User: A tyrosine on a helix of my target, a DNA methylase from Lactobacillales, is hydrogen-bonded to a tryptophan of an 81-residue minibinder. What surrounds this pair?

Target: MDLVRQHRLSSKREATNELAVTPWKFGFYHELAELSIIVPRVSSESRTYVPMGFIEDDTIVSDSAMVIYNAPIWLLGILESKMHMVWLRSIGGKLKTDYRYSAGLVYNTFPIPELSESRKSMLEEAVFEMLDVREEEGGTFAELYGGANKPMNERLRQAHEKIDGIVERAYQQKPFESDEERLSVLLNLYKEMTEKEVK

Starting binder: QVTPYRSVPVSIGGFTWWLLYEYSEEDEGLTEEELKRKALEQLEEEKEEIEEEIESGNDSPQTLLQLYILLLVIERLIASI

Co-folded model of the target and the binder:
Amino acid sequence: MDLVRQHRLSSKREATNELAVTPWKFGFYHELAELSIIVPRVSSESRTYVPMGFIEDDTIVSDSAMVIYNAPIWLLGILESKMHMVWLRSIGGKLKTDYRYSAGLVYNTFPIPELSESRKSMLEEAVFEMLDVREEEGGTFAELYGGANKPMNERLRQAHEKIDGIVERAYQQKPFESDEERLSVLLNLYKEMTEKEVK
Amino acid sequence: QVTPYRSVPVSIGGFTWWLLYEYSEEDEGLTEEELKRKALEQLEEEKEEIEEEIESGNDSPQTLLQLYILLLVIERLIASI
């Protein structure tokens, strides 16, 4: 990551703080529109994590990507977590007729835990650390995130595991032992939701 | 070519669903409840697409099972909003 990108991320932190002071006025979104999450609609099934990131609002993106406007930094941590990856692979990845289905279907059905301000701050720092690792290690996403025949970059894997640790504690206290357990917790939220409504 | 998405939160039982809707300038004046309705319309459209895919007869038994699970998930979410 070059010095310009690092400076912009620092400036965005200041803009985020300013928005927290005046939350009722989304008129500040012209400044915050510099920070949007890009999510690829197509990704390799062999990767543990789908590489997502921030872009500026005037960046030209292909129509094979989804852009989430005015996204907070901690939200990238949630979307890059194993909790979200297991949901994507279970709900979205199996609907494949051509690898081009709506990420909105996966995103819209994903339960995001309510986070304390302290946990949001920890998650944001972990996300910045992960983004810094991407920049420092360099190379393409294919080189960093690996695939069937190549392991994920070790520093990057460790940065993602730190994000996972923070996110997973918001879903349950004990560590997850498998992706099957992660999916089970997410599906059980839907079971409990319906039972409460019926009652 | 690029669709700008905004989210409206729906909180249930300590969790939040951030429902995407296609943003336009007309949405600046909408209340949170009106934005939820807009997001619900998009969820209903997604549900209809799933139902059409199931009815197409073009999917394997394994894919059909996954489509039914997704249909159940989306129906429960719509019913809870």

Reply: All structures and binding effects here are computed, not measured. The pair is target Y190 and binder W17. The binder's second strand, which holds W17, follows the target from Y107 to P113. Its first strand pairs with target V67 and Y69, while its helices cover target W87, I91 and L105.

User: What does S7Q+L35A+S56E do to the binder?

Reply: Predicted affinity is higher, making this the current lead. Binder S7 has no stable partner, whereas the longer Q7 hydrogen-bonds to target Y107. Positions 35 and 56 make no lasting target contact, so Q7 is the likeliest contributor, though this step does not isolate it.

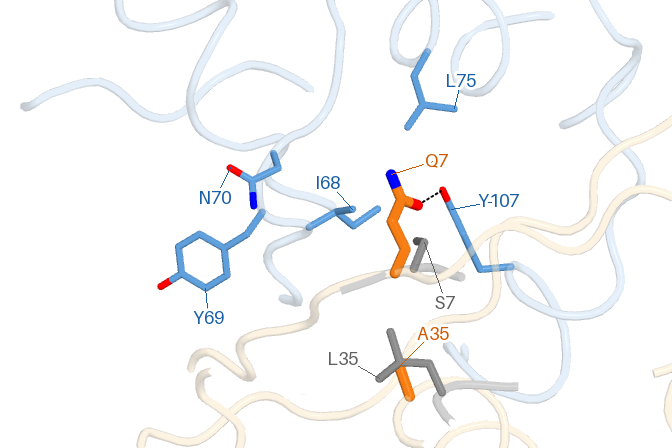
S7Q and L35A are shown with target Y69, N70 and Y107, with old side chains gray, new ones orange and target residues blue. Only one of the repeated predictions is pictured each time, with dashes for its possible hydrogen bonds; a bond that most other predictions lack is treated as absent in the text.

User: What about adding A79E?

Reply: Predicted affinity is essentially unchanged, and the current lead stays. Binder A79, on the second helix, has no steady hold on the target. Glutamate there sits near the like charge of target E197, apparently at little net cost.

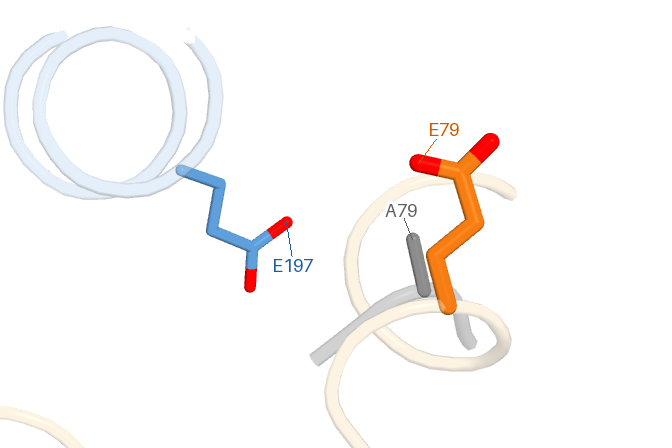
A79E is shown beside target E197.

User: And P4F+T16A+W18G?

Reply: This is expected to be a much weaker binder. In the current lead, P4 rests on target Y69, T16 pairs its backbone with target I112, and W18 lies against target W74, Y107 and I112. Glycine removes a large ring and may loosen the strand, but the variant has no reliable placement to confirm that.

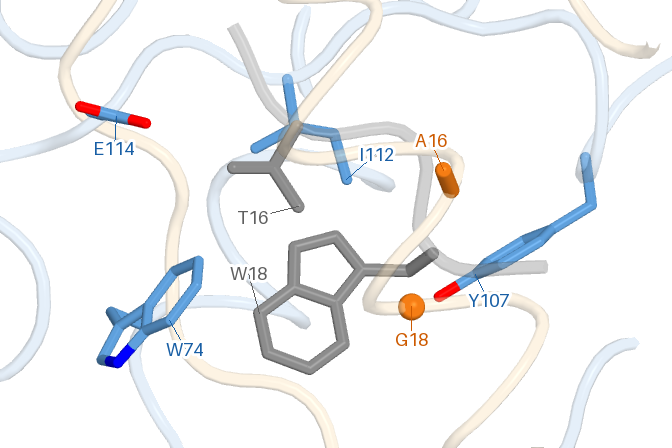
W18G and T16A are laid onto the earlier pose, near target W74, Y107 and I112.

User: How does L70I fare?

Reply: It scores above the current lead and is carried forward. On the second helix, binder L70 touches target I91 and L105; isoleucine keeps only I91, while binder L43 gains contact with target G104. The different branching may let the helices settle better, though the contacts do not clearly explain the gain.

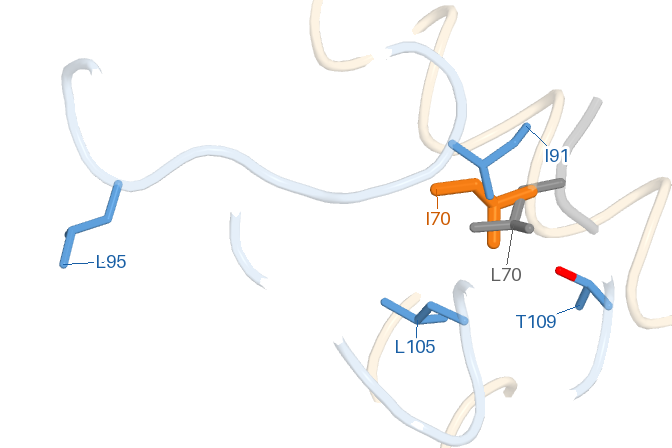
L70I is shown among target I91, L95, L105 and T109.

User: What happens with E46H?

Reply: Predicted affinity is far lower. Binder E46, on the first helix, hydrogen-bonds to target S102 and touches G104 and L105. Histidine lies against target A103 and G104 without that bond, suggesting that its ring is a poor substitute for the flexible, charged glutamate at this loop.

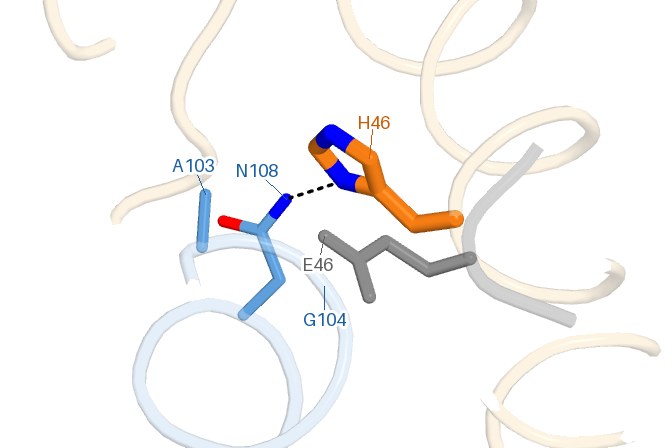
E46H is shown near target A103, G104 and N108, with the old binder laid onto the new pose.

User: How about Q7N+F15E+L20V?

Reply: It scores below the current lead. Binder N7 still bonds to target Y107, and V20 retains the leucine's contacts. Binder F15, however, fills a hydrophobic patch of target P111, I112, P113, Y171 and L189. Glutamate gives that up and approaches the negative target E114, while binder G14 and T16 lose their backbone bonds. F15E is thus the probable, though unproven, cause.

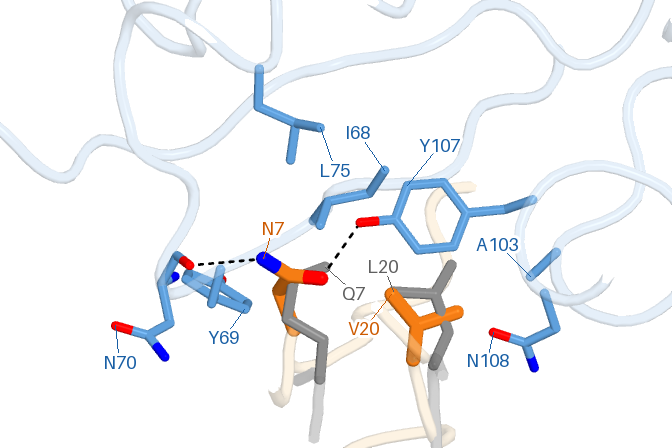
Q7N and L20V are shown with target I68, N70, Y107 and N108.

User: What comes of I12F+D27T+Q42E?

Reply: This is expected to be a stronger binder and becomes the current lead. Binder I12, on the first strand, only grazes target M193; the larger phenylalanine lies against both M193 and K196. Positions 27 and 42 have no steady target partners. Elsewhere, binder Q62 gains bonds to the backbone of target S90 and G92. The added nonpolar contact plausibly helps, but the credit belongs to the combination.

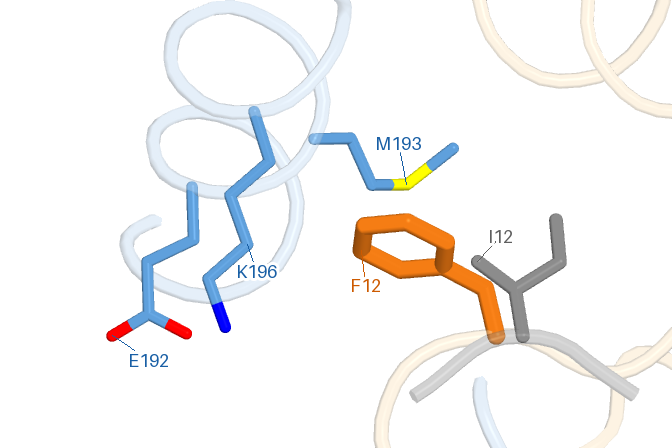
I12F is shown beside target E192, M193 and K196.

User: And P4I+F12D+I69Y?

Reply: Predicted affinity is much lower, with no dependable bound arrangement. Binder P4 normally meets target Y69, and binder I69 nestles against target W87, T109 and Y190. Tyrosine may crowd the latter site, while aspartate would put a charge where binder F12 covers target M193. Their separate effects are unknown.

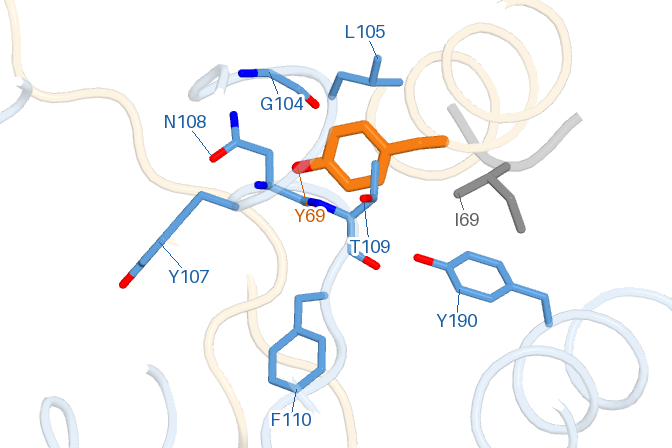
I69Y is laid onto the earlier pose, near target N108, T109 and Y190.

User: What does Y5R+V73A+R76M do?

Reply: It scores far below the current lead. Binder Y5 touches target M66 and A103 and pairs its backbone with V67 and Y69. Arginine loses these contacts and sits near the positive target R41. Binder V73, once shortened to alanine, loses target Y190 and only brushes N108 and T109, while position 76 keeps target M193. Both repulsion and lost packing could contribute.

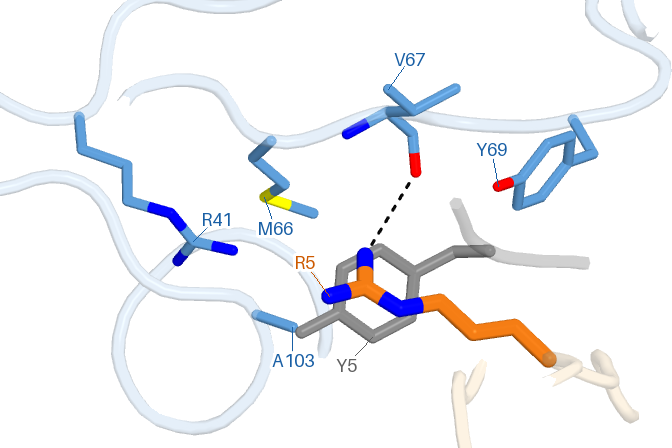
Y5R is shown with target R41, M66, V67 and Y69.

User: What about R6N+E46R+Q62N?

Reply: A much weaker binder is expected, and its position on the target is uncertain. Beforehand, binder R6 touches target Y69, E46 touches target G104 and L105, and Q62 bonds to target S90 and G92. Reversing the charge at 46 or shortening the reach at 62 could each hurt.

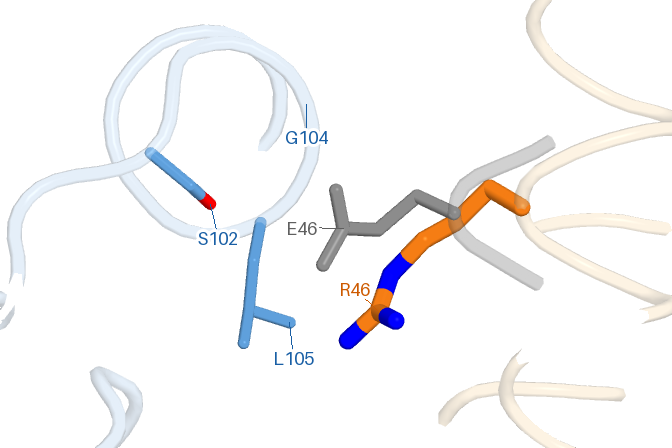
E46R is laid onto the earlier pose, near target S102, G104 and L105.

User: How does F15M+E46F+L65I compare?

Reply: Predicted affinity is far lower. At binder position 15, methionine keeps target P111 through P113 but trades Y171 and L189 for M193. Binder F46 leaves target L105 for A103 and N108, and I65 loses the leucine's contacts with target I91 and L187. The whole binder also shifts, so no single replacement can be blamed.

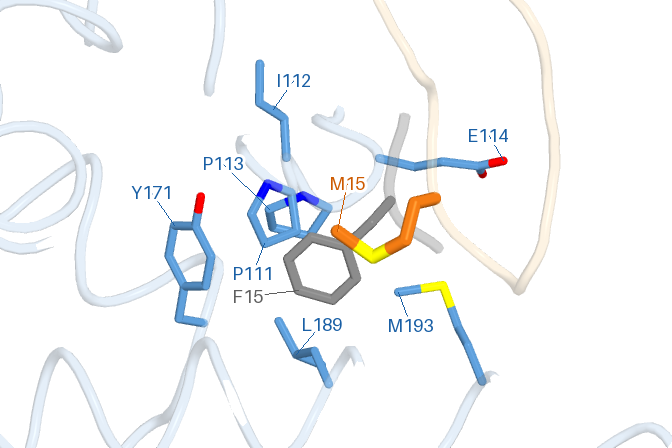
F15M is shown among target P111, P113, Y171, L189 and M193.

User: And L19Y?

Reply: This step scores far below the current lead. Both side chains touch target N108 from the second strand, so that contact does not explain it. Binder L43 loses target G104 and N108, suggesting that the bulkier ring may disturb the neighbouring helix.

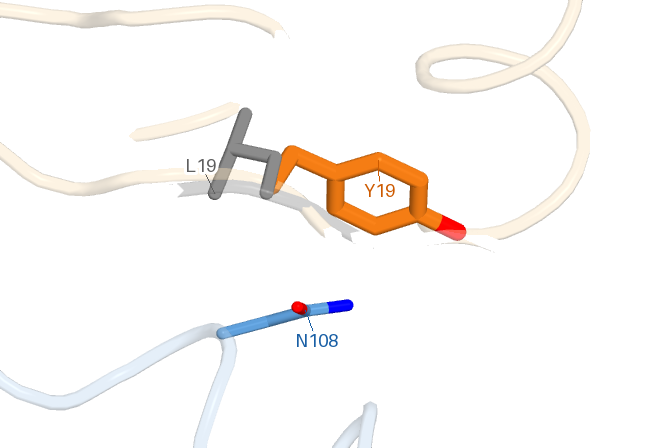
L19Y is shown beside target N108.

User: What happens with T16I?

Reply: Predicted affinity is much lower, and the variant cannot be placed reliably. Binder T16 bonds to target I112 through its backbone, as isoleucine could too, so the contacts leave this unexplained. Threonine's smaller, polar side chain may better suit this end of the strand.

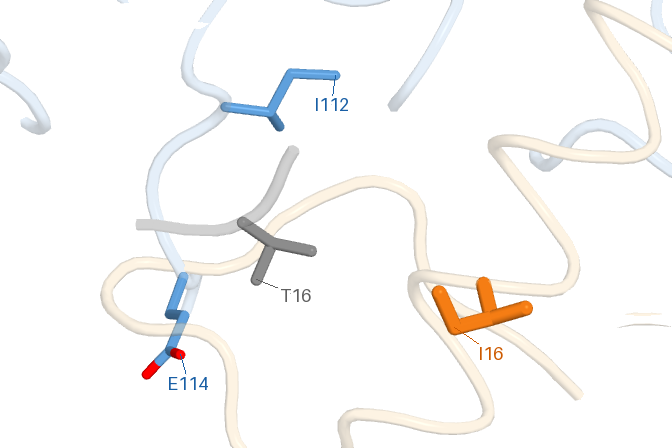
T16I is laid onto the earlier pose, near target I112 and E114.

User: How about G14P+L20E+E46Q?

Reply: It is expected to be a far weaker binder, with no trustworthy model of the complex. Proline could distort the loop where binder G14 bonds to the backbone of target E114. Glutamate would bring charge to where binder L20 meets target I68, A103 and Y107, and binder Q46 removes a charge beside target G104 and L105. Any of these might matter.

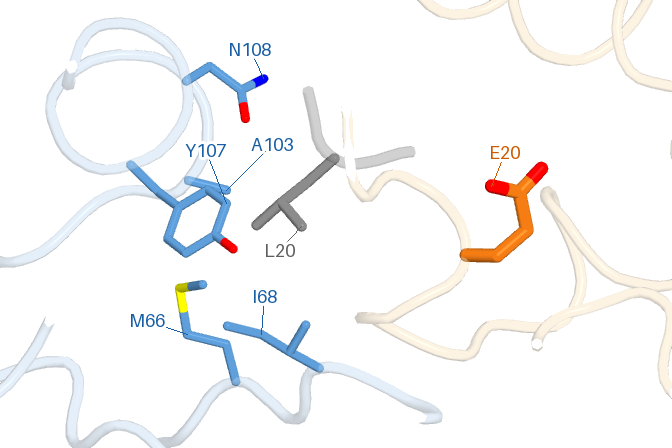
L20E is laid onto the earlier pose, near target I68, A103 and Y107.

User: What does G14L do?

Reply: It scores far below the current lead, and no convincing placement emerges. Binder G14 lies in the turn between the strands, bonded to target E114. Glycine adopts backbone angles that other residues resist, which may be what this turn needs.

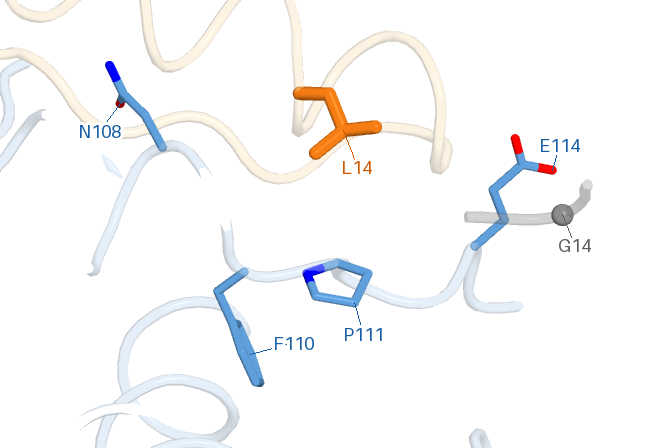
G14L is laid onto the earlier pose, with target P111 and E114.

User: And P4A+L19R+I69Q?

Reply: Predicted affinity is far lower, and the new contacts are uncertain. Alanine offers target Y69 less surface than proline, arginine adds bulk and charge beside target N108, and glutamine brings a polar group to the isoleucine's site against target W87, T109 and Y190. Poorer nonpolar packing is a plausible shared cause.

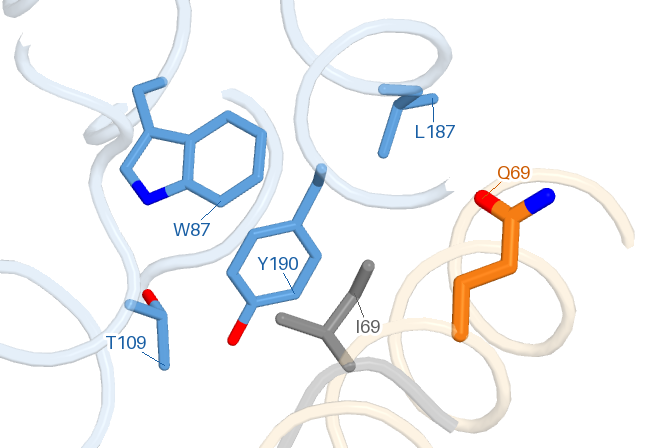
I69Q is shown with target W87, T109, L187 and Y190.

User: Which design is best overall?

Reply: The one carrying S7Q+I12F+D27T+L35A+Q42E+S56E+L70I. Its predicted affinity is far higher than the starting binder's, and its interface is modelled with confidence.

Final binder: QVTPYRQVPVSFGGFTWWLLYEYSEETEGLTEEEAKRKALEELEEEKEEIEEEIEEGNDSPQTLLQLYIILLVIERLIASI

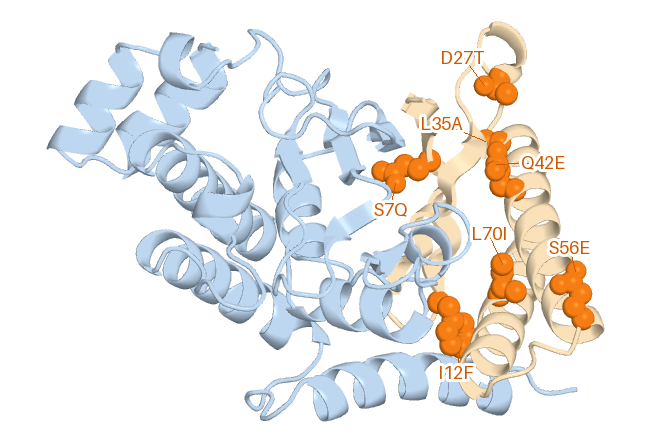
The whole complex is shown with the target pale blue, the binder pale orange and side chains that differ from the start as orange spheres.

User: What does this target want from a binder?

Reply: The predictions favor backbone pairing with target A65, V67 and Y69 on one side and I112 and E114 on the other. Aromatic binder residues back this up: Y5 on target M66, F15 in the patch around target P111 and Y171, W17 on target Y190, and W18 on target Y107. Aliphatic binder L20, L65, I69 and V73 add further packing. Binder Q7, bonding to target Y107, and F12, covering target M193, also appear favorable. All of this rests on contacts or combined replacements.

Single replacements give firmer support for binder G14 in the turn, T16 and L19 on the second strand, E46 by target G104, and isoleucine over leucine at 70. The predictions argue against extra bulk at 14, 16 or 19 and histidine at 46, and, more tentatively, against charges at 5, 12, 15 or 20 and a large or polar side chain at 69.